# Tuning a nanobody against a DUF1636 protein

The surface this nanobody covers is made of two helical stretches and their neighboring loops, with many small alanine side chains and a few charged residues. It belongs to a DUF1636 domain-containing protein from Alphaproteobacteria. All structures and outcomes here are model predictions, and none comes from an experiment.

Target sequence: MSESCRPRLIICTTCRAGHALEEGAATPGARLHAALERVIEDAGAPVELQATACLANCDRGCSGAIAMRGKWTYLLGLLSPEHAADLLAYSAAYAASASGTVLPSRRPASLQRMVMGRVPPLEPAR

Starting nanobody: QVQLVESGGGSVQAGGSLRLSCAASGTTLRAYAIGWFRQAPGKEREGVAALSPAFGRTYYADSVKGRFTVSLDNAKNTVYLQMNSLKPEDTALYYCAARLAAFDLDLLEEEYNYWGQGTQVTVSA

Co-folded model of the target and the binder:
Amino acid sequence: MSESCRPRLIICTTCRAGHALEEGAATPGARLHAALERVIEDAGAPVELQATACLANCDRGCSGAIAMRGKWTYLLGLLSPEHAADLLAYSAAYAASASGTVLPSRRPASLQRMVMGRVPPLEPAR
Amino acid sequence: QVQLVESGGGSVQAGGSLRLSCAASGTTLRAYAIGWFRQAPGKEREGVAALSPAFGRTYYADSVKGRFTVSLDNAKNTVYLQMNSLKPEDTALYYCAARLAAFDLDLLEEEYNYWGQGTQVTVSA
Repeated sequence: MSESCRPRLIICTTCRAGHALEEGAATPGARLHAALERVIEDAGAPVELQATACLANCDRGCSGAIAMRGKWTYLLGLLSPEHAADLLAYSAAYAASASGTVLPSRRPASLQRMVMGRVPPLEPAR
Repeated sequence: QVQLVESGGGSVQAGGSLRLSCAASGTTLRAYAIGWFRQAPGKEREGVAALSPAFGRTYYADSVKGRFTVSLDNAKNTVYLQMNSLKPEDTALYYCAARLAAFDLDLLEEEYNYWGQGTQVTVSA
């Protein structure tokens, strides 16, 4: 499978999501990224994982995005490290959708309200 | 390195109940779809039930619908198959199997990548 045929799951690792952290403690976003890295590796899942700087400030949740060539890019919020397995499941539904749209009823229940916005594809599907 | 271990099999009289367990190591089962399959002596292995915990979806073969229930205990990383109103024709070697999570569940064994070794269920008339 080529890299262009895989969804890219982007996680902000620098945002504290409104939490006060002990010195040296990993941010909630970094913890989410680490949890995702583990479940993707364990499952051999066809998902590219990318860390990024803060995408938006969230008082109570981590932020991220999901993108794939030819599909809408979705901005995600209200995430936490406990969502790693559900985010992986969601990424499969995203990849299976031609436009990348996954209606709330077809998302994991924990992620039904995570979509903060979307951006149309920059290049048309081939 | 995903390992699945079934347990809870045994002998029971018709009309009885058993609960099978499928414990996993090396991964979190919530990231998967989990299926139960069975093989009776001299028959092809057939799908029984499936669960996709992340999507909250279950699927049952017609032969067991209403009698069997599949569930997941996240804390124990274990899937259960509760089998009620057992019949002699339920006698088989039962396997649990796992694949990546999917919204649309199926019982096509070629879609499942990880398999346990099986646990025997025997139902006496």

Residues are numbered sequentially along each chain, not by an antibody scheme. Each trial mutates the binder and is compared with the parent sequence, meaning the best design up to that point.

## Trial 1: Arg30Tyr

Arg30, in the binder's CDR1, lies against target Ala85 and Asp86 and forms a salt bridge with Asp86. With tyrosine there, predicted affinity falls sharply. The variant has no reliable pose, but a likely reason is that a neutral ring cannot replace the charge pairing.

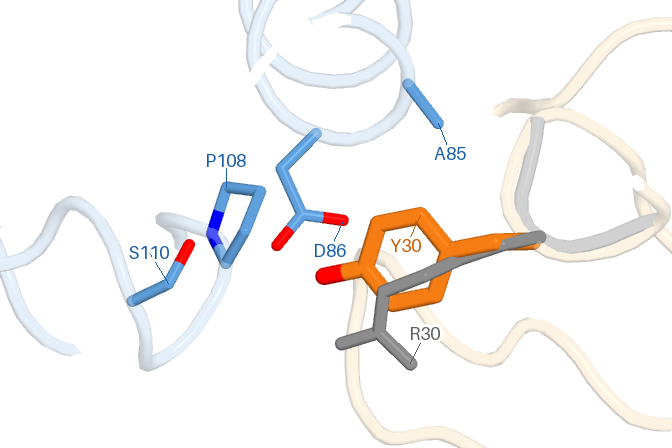
Arg30Tyr overlaid on the parent's pose near Ala85 and Asp86, with the old side chain gray, the new one orange and target residues blue. Throughout, dashed lines are the polar contacts of just the one model drawn; the text goes by what most predictions agree on, which may be fewer bonds.

## Trial 2: Gly26Phe

Gly26, in CDR1, only grazes target Asp42. Phenylalanine is predicted to improve binding, and this variant becomes the parent sequence. The contact with Asp42 stays marginal, so it does not explain the gain. Replacing a flexible glycine may steady the loop.

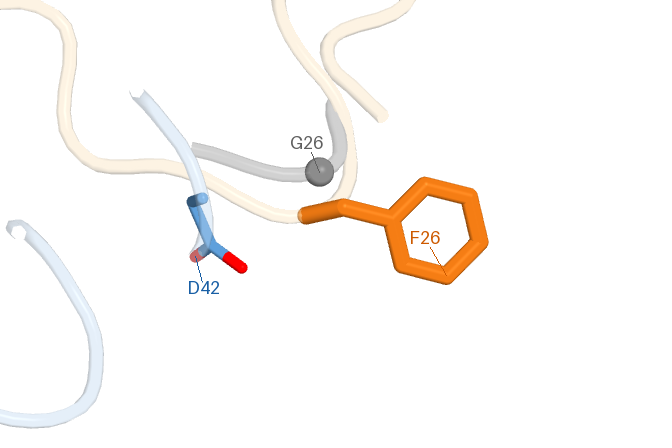
Gly26Phe beside target Asp42.

## Trial 3: Phe103His

Phe103, in CDR3, rests against target Arg106. Histidine scores far below the parent sequence, even though it keeps that contact and adds a hydrogen bond to Arg106. Arginine's flat, positive tip often favors the face of a benzene ring, and the smaller, more polar imidazole may be a poor substitute.

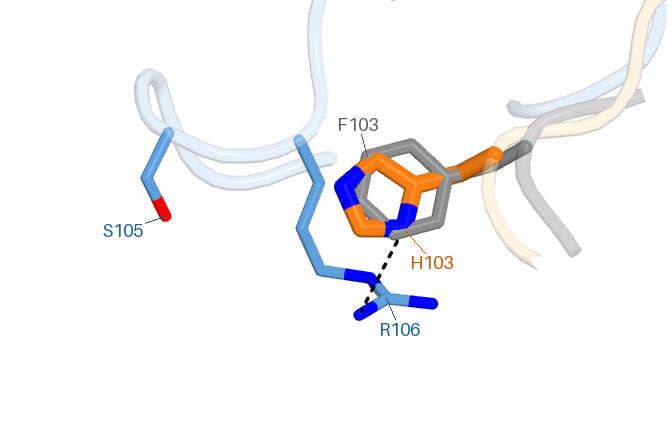
Phe103His with target Ser105 and Arg106.

## Trial 4: Phe103Pro

The same ring on target Arg106 is now exchanged for proline. The mutation is computed to be unfavorable, though less so than histidine. Pro103 touches target Ala93 instead of Arg106, and this small nonpolar contact apparently cannot make up for the aromatic one. Phe103 stays.

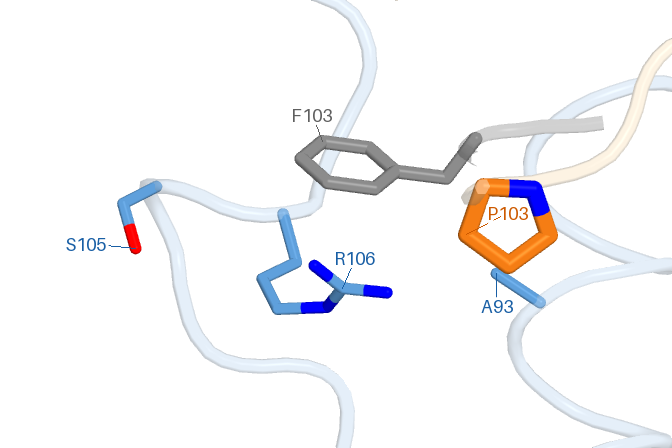
Phe103Pro with target Ala93, Ser105 and Arg106.

## Trial 5: Phe55Glu and Leu100Arg

Phe55, in CDR2, sits against target Ala89, Arg106, Arg107 and Pro108, while Leu100, in CDR3, touches target Ala45. The double mutant is predicted to bind much worse and yields no trustworthy pose. Both mutations put a charge where a hydrophobic side chain meets the target, which is plausibly costly, but their effects cannot be separated.

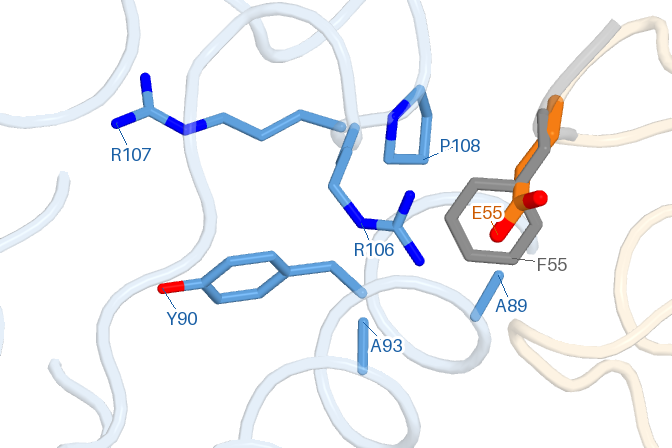
Phe55Glu overlaid on the parent's pose, with target Ala89, Arg106, Arg107 and Pro108.

## Trial 6: Thr28Lys

Thr28, in CDR1, lightly brushes target Val39 and Ala85. Lysine is predicted to impair binding, so it is dropped. It makes no lasting contact with the target, although binder Tyr32 gains a hydrogen bond to the backbone of target Ala43. A long, charged side chain may be a poor match for these nonpolar neighbors.

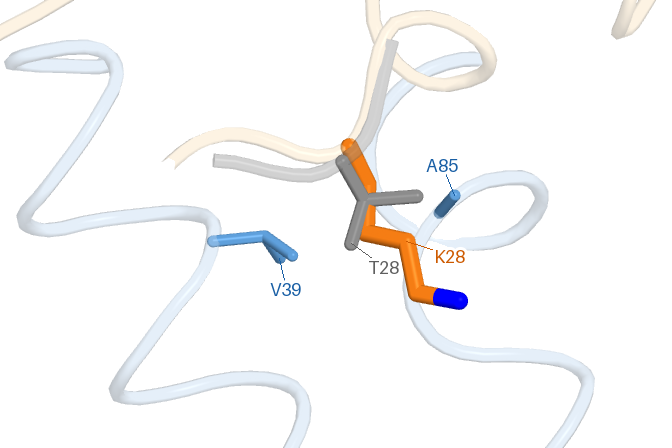
Thr28Lys near target Val39 and Ala85.

## Trial 7: Thr28Val

Valine has nearly the shape of Thr28, which skims target Val39 and Ala85, but has a methyl in place of the hydroxyl. Predicted affinity falls steeply. Val28 has no persistent target contact, yet losing such light contacts hardly explains so large a drop. Since lysine and valine both lack the hydroxyl, that group may help shape CDR1.

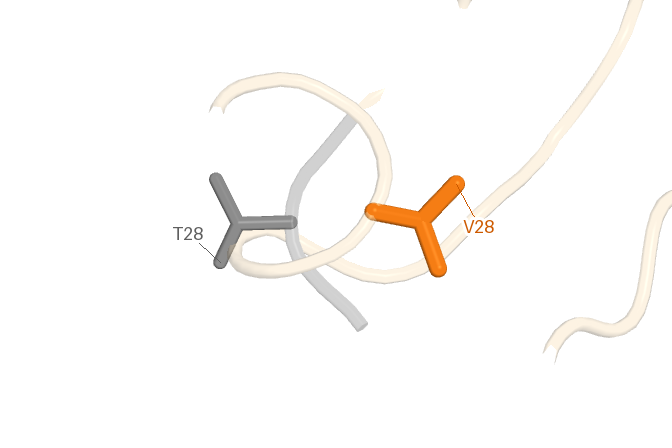
Thr28Val with the parent laid onto the variant's pose, where no target residue is near enough to draw.

## Trial 8: Phe55Val and Asp104Thr

Phe55 bridges target Ala89 and the loop from Arg106 to Pro108, and Asp104, in CDR3, forms a salt bridge with Arg106. Together the mutations score far below the parent sequence, and no dependable pose emerges. Shrinking the ring and removing the negative charge probably loosens the hold on Arg106, though neither can be blamed individually.

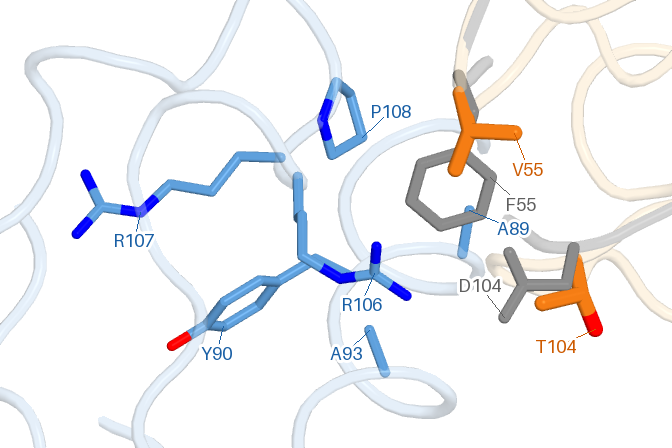
Phe55Val and Asp104Thr overlaid on the parent's pose, with target Ala89, Arg106, Arg107 and Pro108.

## Trial 9: Tyr32Met

Tyr32, in CDR1, leans on target Ala43. Methionine is computed to be favorable and is carried forward alongside Phe26. Met32 touches the same alanine, so no new partner accounts for the gain. A flexible, nonpolar chain may settle around the alanine's methyl more easily than a rigid ring does.

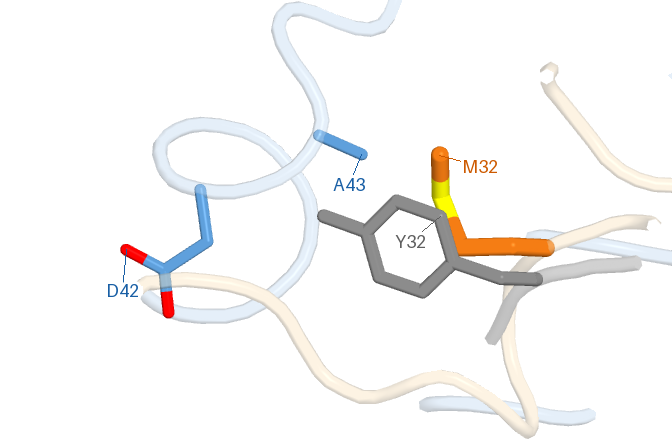
Tyr32Met with target Asp42 and Ala43.

## Trial 10: Thr27Leu and Glu111Lys

Thr27, in CDR1, makes only glancing contact with target Asp42 and Ala43, and Glu111, in CDR3, has no stable target contact. Predicted affinity rises, and both mutations join the parent sequence.

Leu27 now packs against Ala43, while Lys111 still has no regular partner on the target. Elsewhere in the binder, Thr28 settles onto target Val39 and Tyr114 hydrogen-bonds to the backbone of Ala43. Closer nonpolar packing is a plausible reason, but neither mutation is tested alone, and the charge reversal could also contribute.

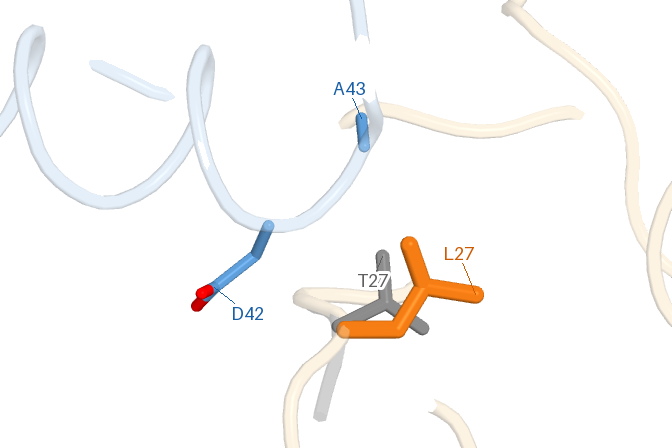
Thr27Leu with target Asp42 and Ala43.

## Trial 11: Ala31Tyr

Ala31, in CDR1, nestles against target Ala85 and Leu88. The tyrosine variant is predicted to bind far worse, and its pose is uncertain. The binder probably comes too close to the helix here to leave room for a ring.

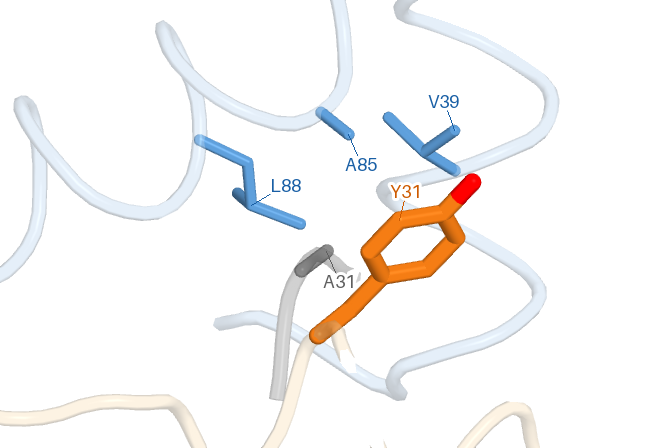
Ala31Tyr with target Val39, Ala85 and Leu88.

## Trial 12: Arg30Trp

In the current parent sequence, Arg30 still touches target Ala85 and pairs with Asp86. Tryptophan is computed to be strongly unfavorable and, like tyrosine, gives no convincing pose. The shared result suggests that aromatic bulk cannot stand in for a flexible, positive side chain facing Asp86.

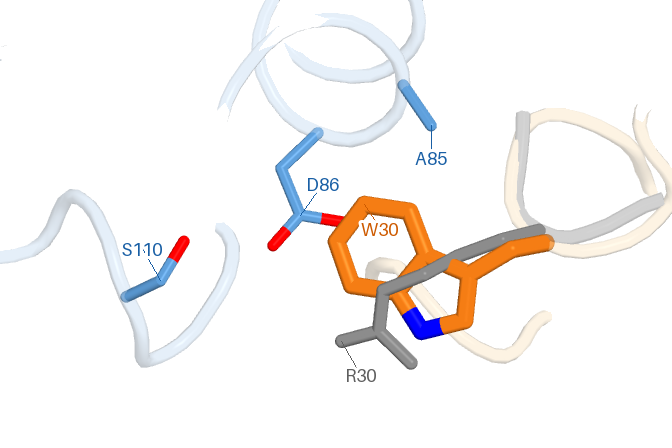
Arg30Trp overlaid on the parent's pose, with target Ala85, Asp86 and Ser110.

## Trial 13: Phe26Tyr

This mutation adds a hydroxyl to Phe26, which sits at the fringe of target Asp42. The variant scores about level with the parent sequence, so Phe26 is kept. Tyr26 touches Asp42 just as faintly, suggesting that the hydroxyl finds nothing useful to do.

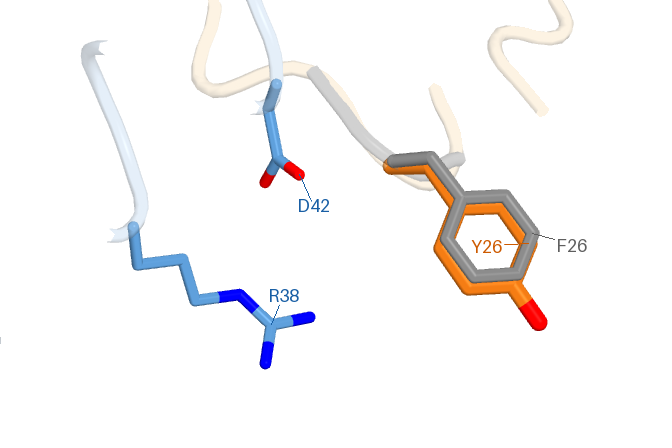
Phe26Tyr near target Arg38 and Asp42.

## Trial 14: Phe26Gly and Met32Tyr

Phe26 grazes target Asp42 and Met32 rests on target Ala43. Both return to their starting identities, with Leu27 and Lys111 left in place. The pair is predicted to impair binding severely.

Gly26 still skims Asp42, and Tyr32 touches Ala43 and hydrogen-bonds to its backbone, but binder Leu27 loses its contact with Ala43. The result agrees with trials 2 and 9 and hints that these CDR1 residues pack cooperatively, although it does not show which reversal costs more.

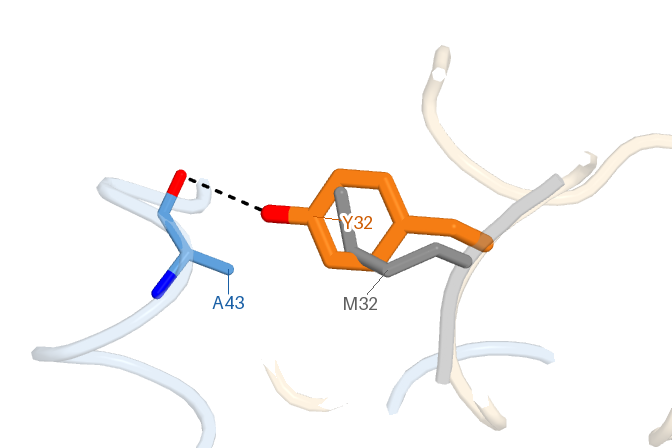
Met32Tyr beside target Ala43.

## Trial 15: Phe103Tyr

Phe103, still lying on target Arg106, gains a hydroxyl. Predicted affinity is essentially unchanged, and the parent sequence stands. Tyr103 keeps the contact with Arg106. Taken with histidine and proline, this suggests that the six-membered aromatic ring is what matters.

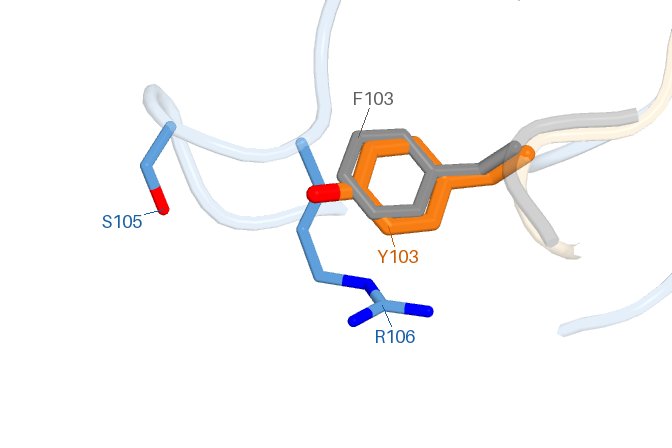
Phe103Tyr with target Ser105 and Arg106.

## Trial 16: Ala101Leu

Ala101, in CDR3, meets target Ala89. Leucine scores far below the parent sequence. It still touches Ala89, but binder Leu27 loses its contact with target Ala43. Extra bulk in this close fit may shift the nanobody enough to disturb CDR1.

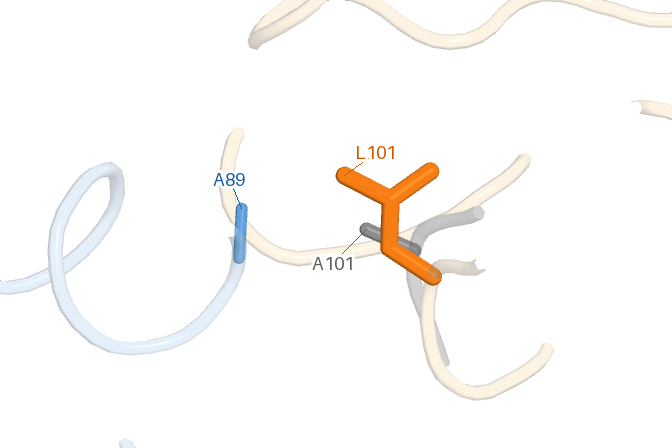
Ala101Leu beside target Ala89.

## What this target wants from a binder

The best design is the one from trial 10, carrying Gly26Phe, Thr27Leu, Tyr32Met and Glu111Lys. It is predicted to bind much better than the starting nanobody, and its interface is modelled with confidence.

Final nanobody: QVQLVESGGGSVQAGGSLRLSCAASFLTLRAMAIGWFRQAPGKEREGVAALSPAFGRTYYADSVKGRFTVSLDNAKNTVYLQMNSLKPEDTALYYCAARLAAFDLDLLEEKYNYWGQGTQVTVSA

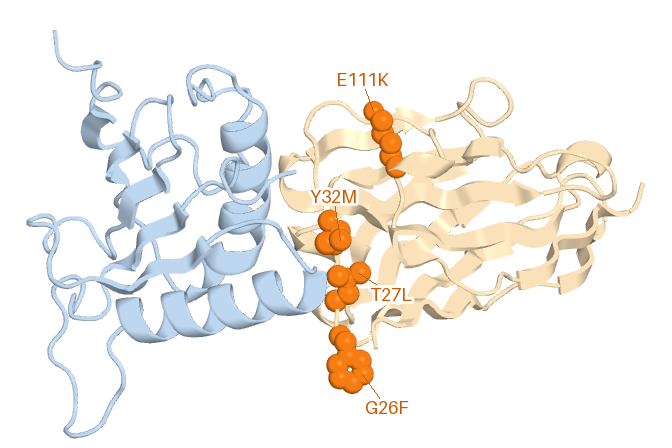
The final complex, with the target pale blue, the binder pale orange and the side chains that differ from the start as orange spheres.

The predictions favor keeping two charge pairs: binder Arg30 with target Asp86, and binder Asp104 with target Arg106. They also favor phenylalanine or tyrosine at binder position 103 against Arg106, Phe55 between the target's Ala89 helix and Pro108 loop, and Leu100 on target Ala45 and Pro46. The evidence for Phe55, Leu100 and Asp104 is less direct, since they are changed only in pairs.

Around target Ala43, the predictions favor nonpolar packing from binder Met32 and probably Leu27, with Tyr114 bonding to the target backbone. Nearby in the binder, they prefer an aromatic residue at 26 and threonine at 28. Binder positions 31 and 101, which face the helix carrying target Ala85 and Ala89, do best staying small.

The predictions argue against adding bulk at those two alanines, replacing Arg30 with an aromatic, and putting histidine or proline at 103. They also discourage giving up close packing for a hydrogen bond, since several variants gain one and still score below their parent sequence.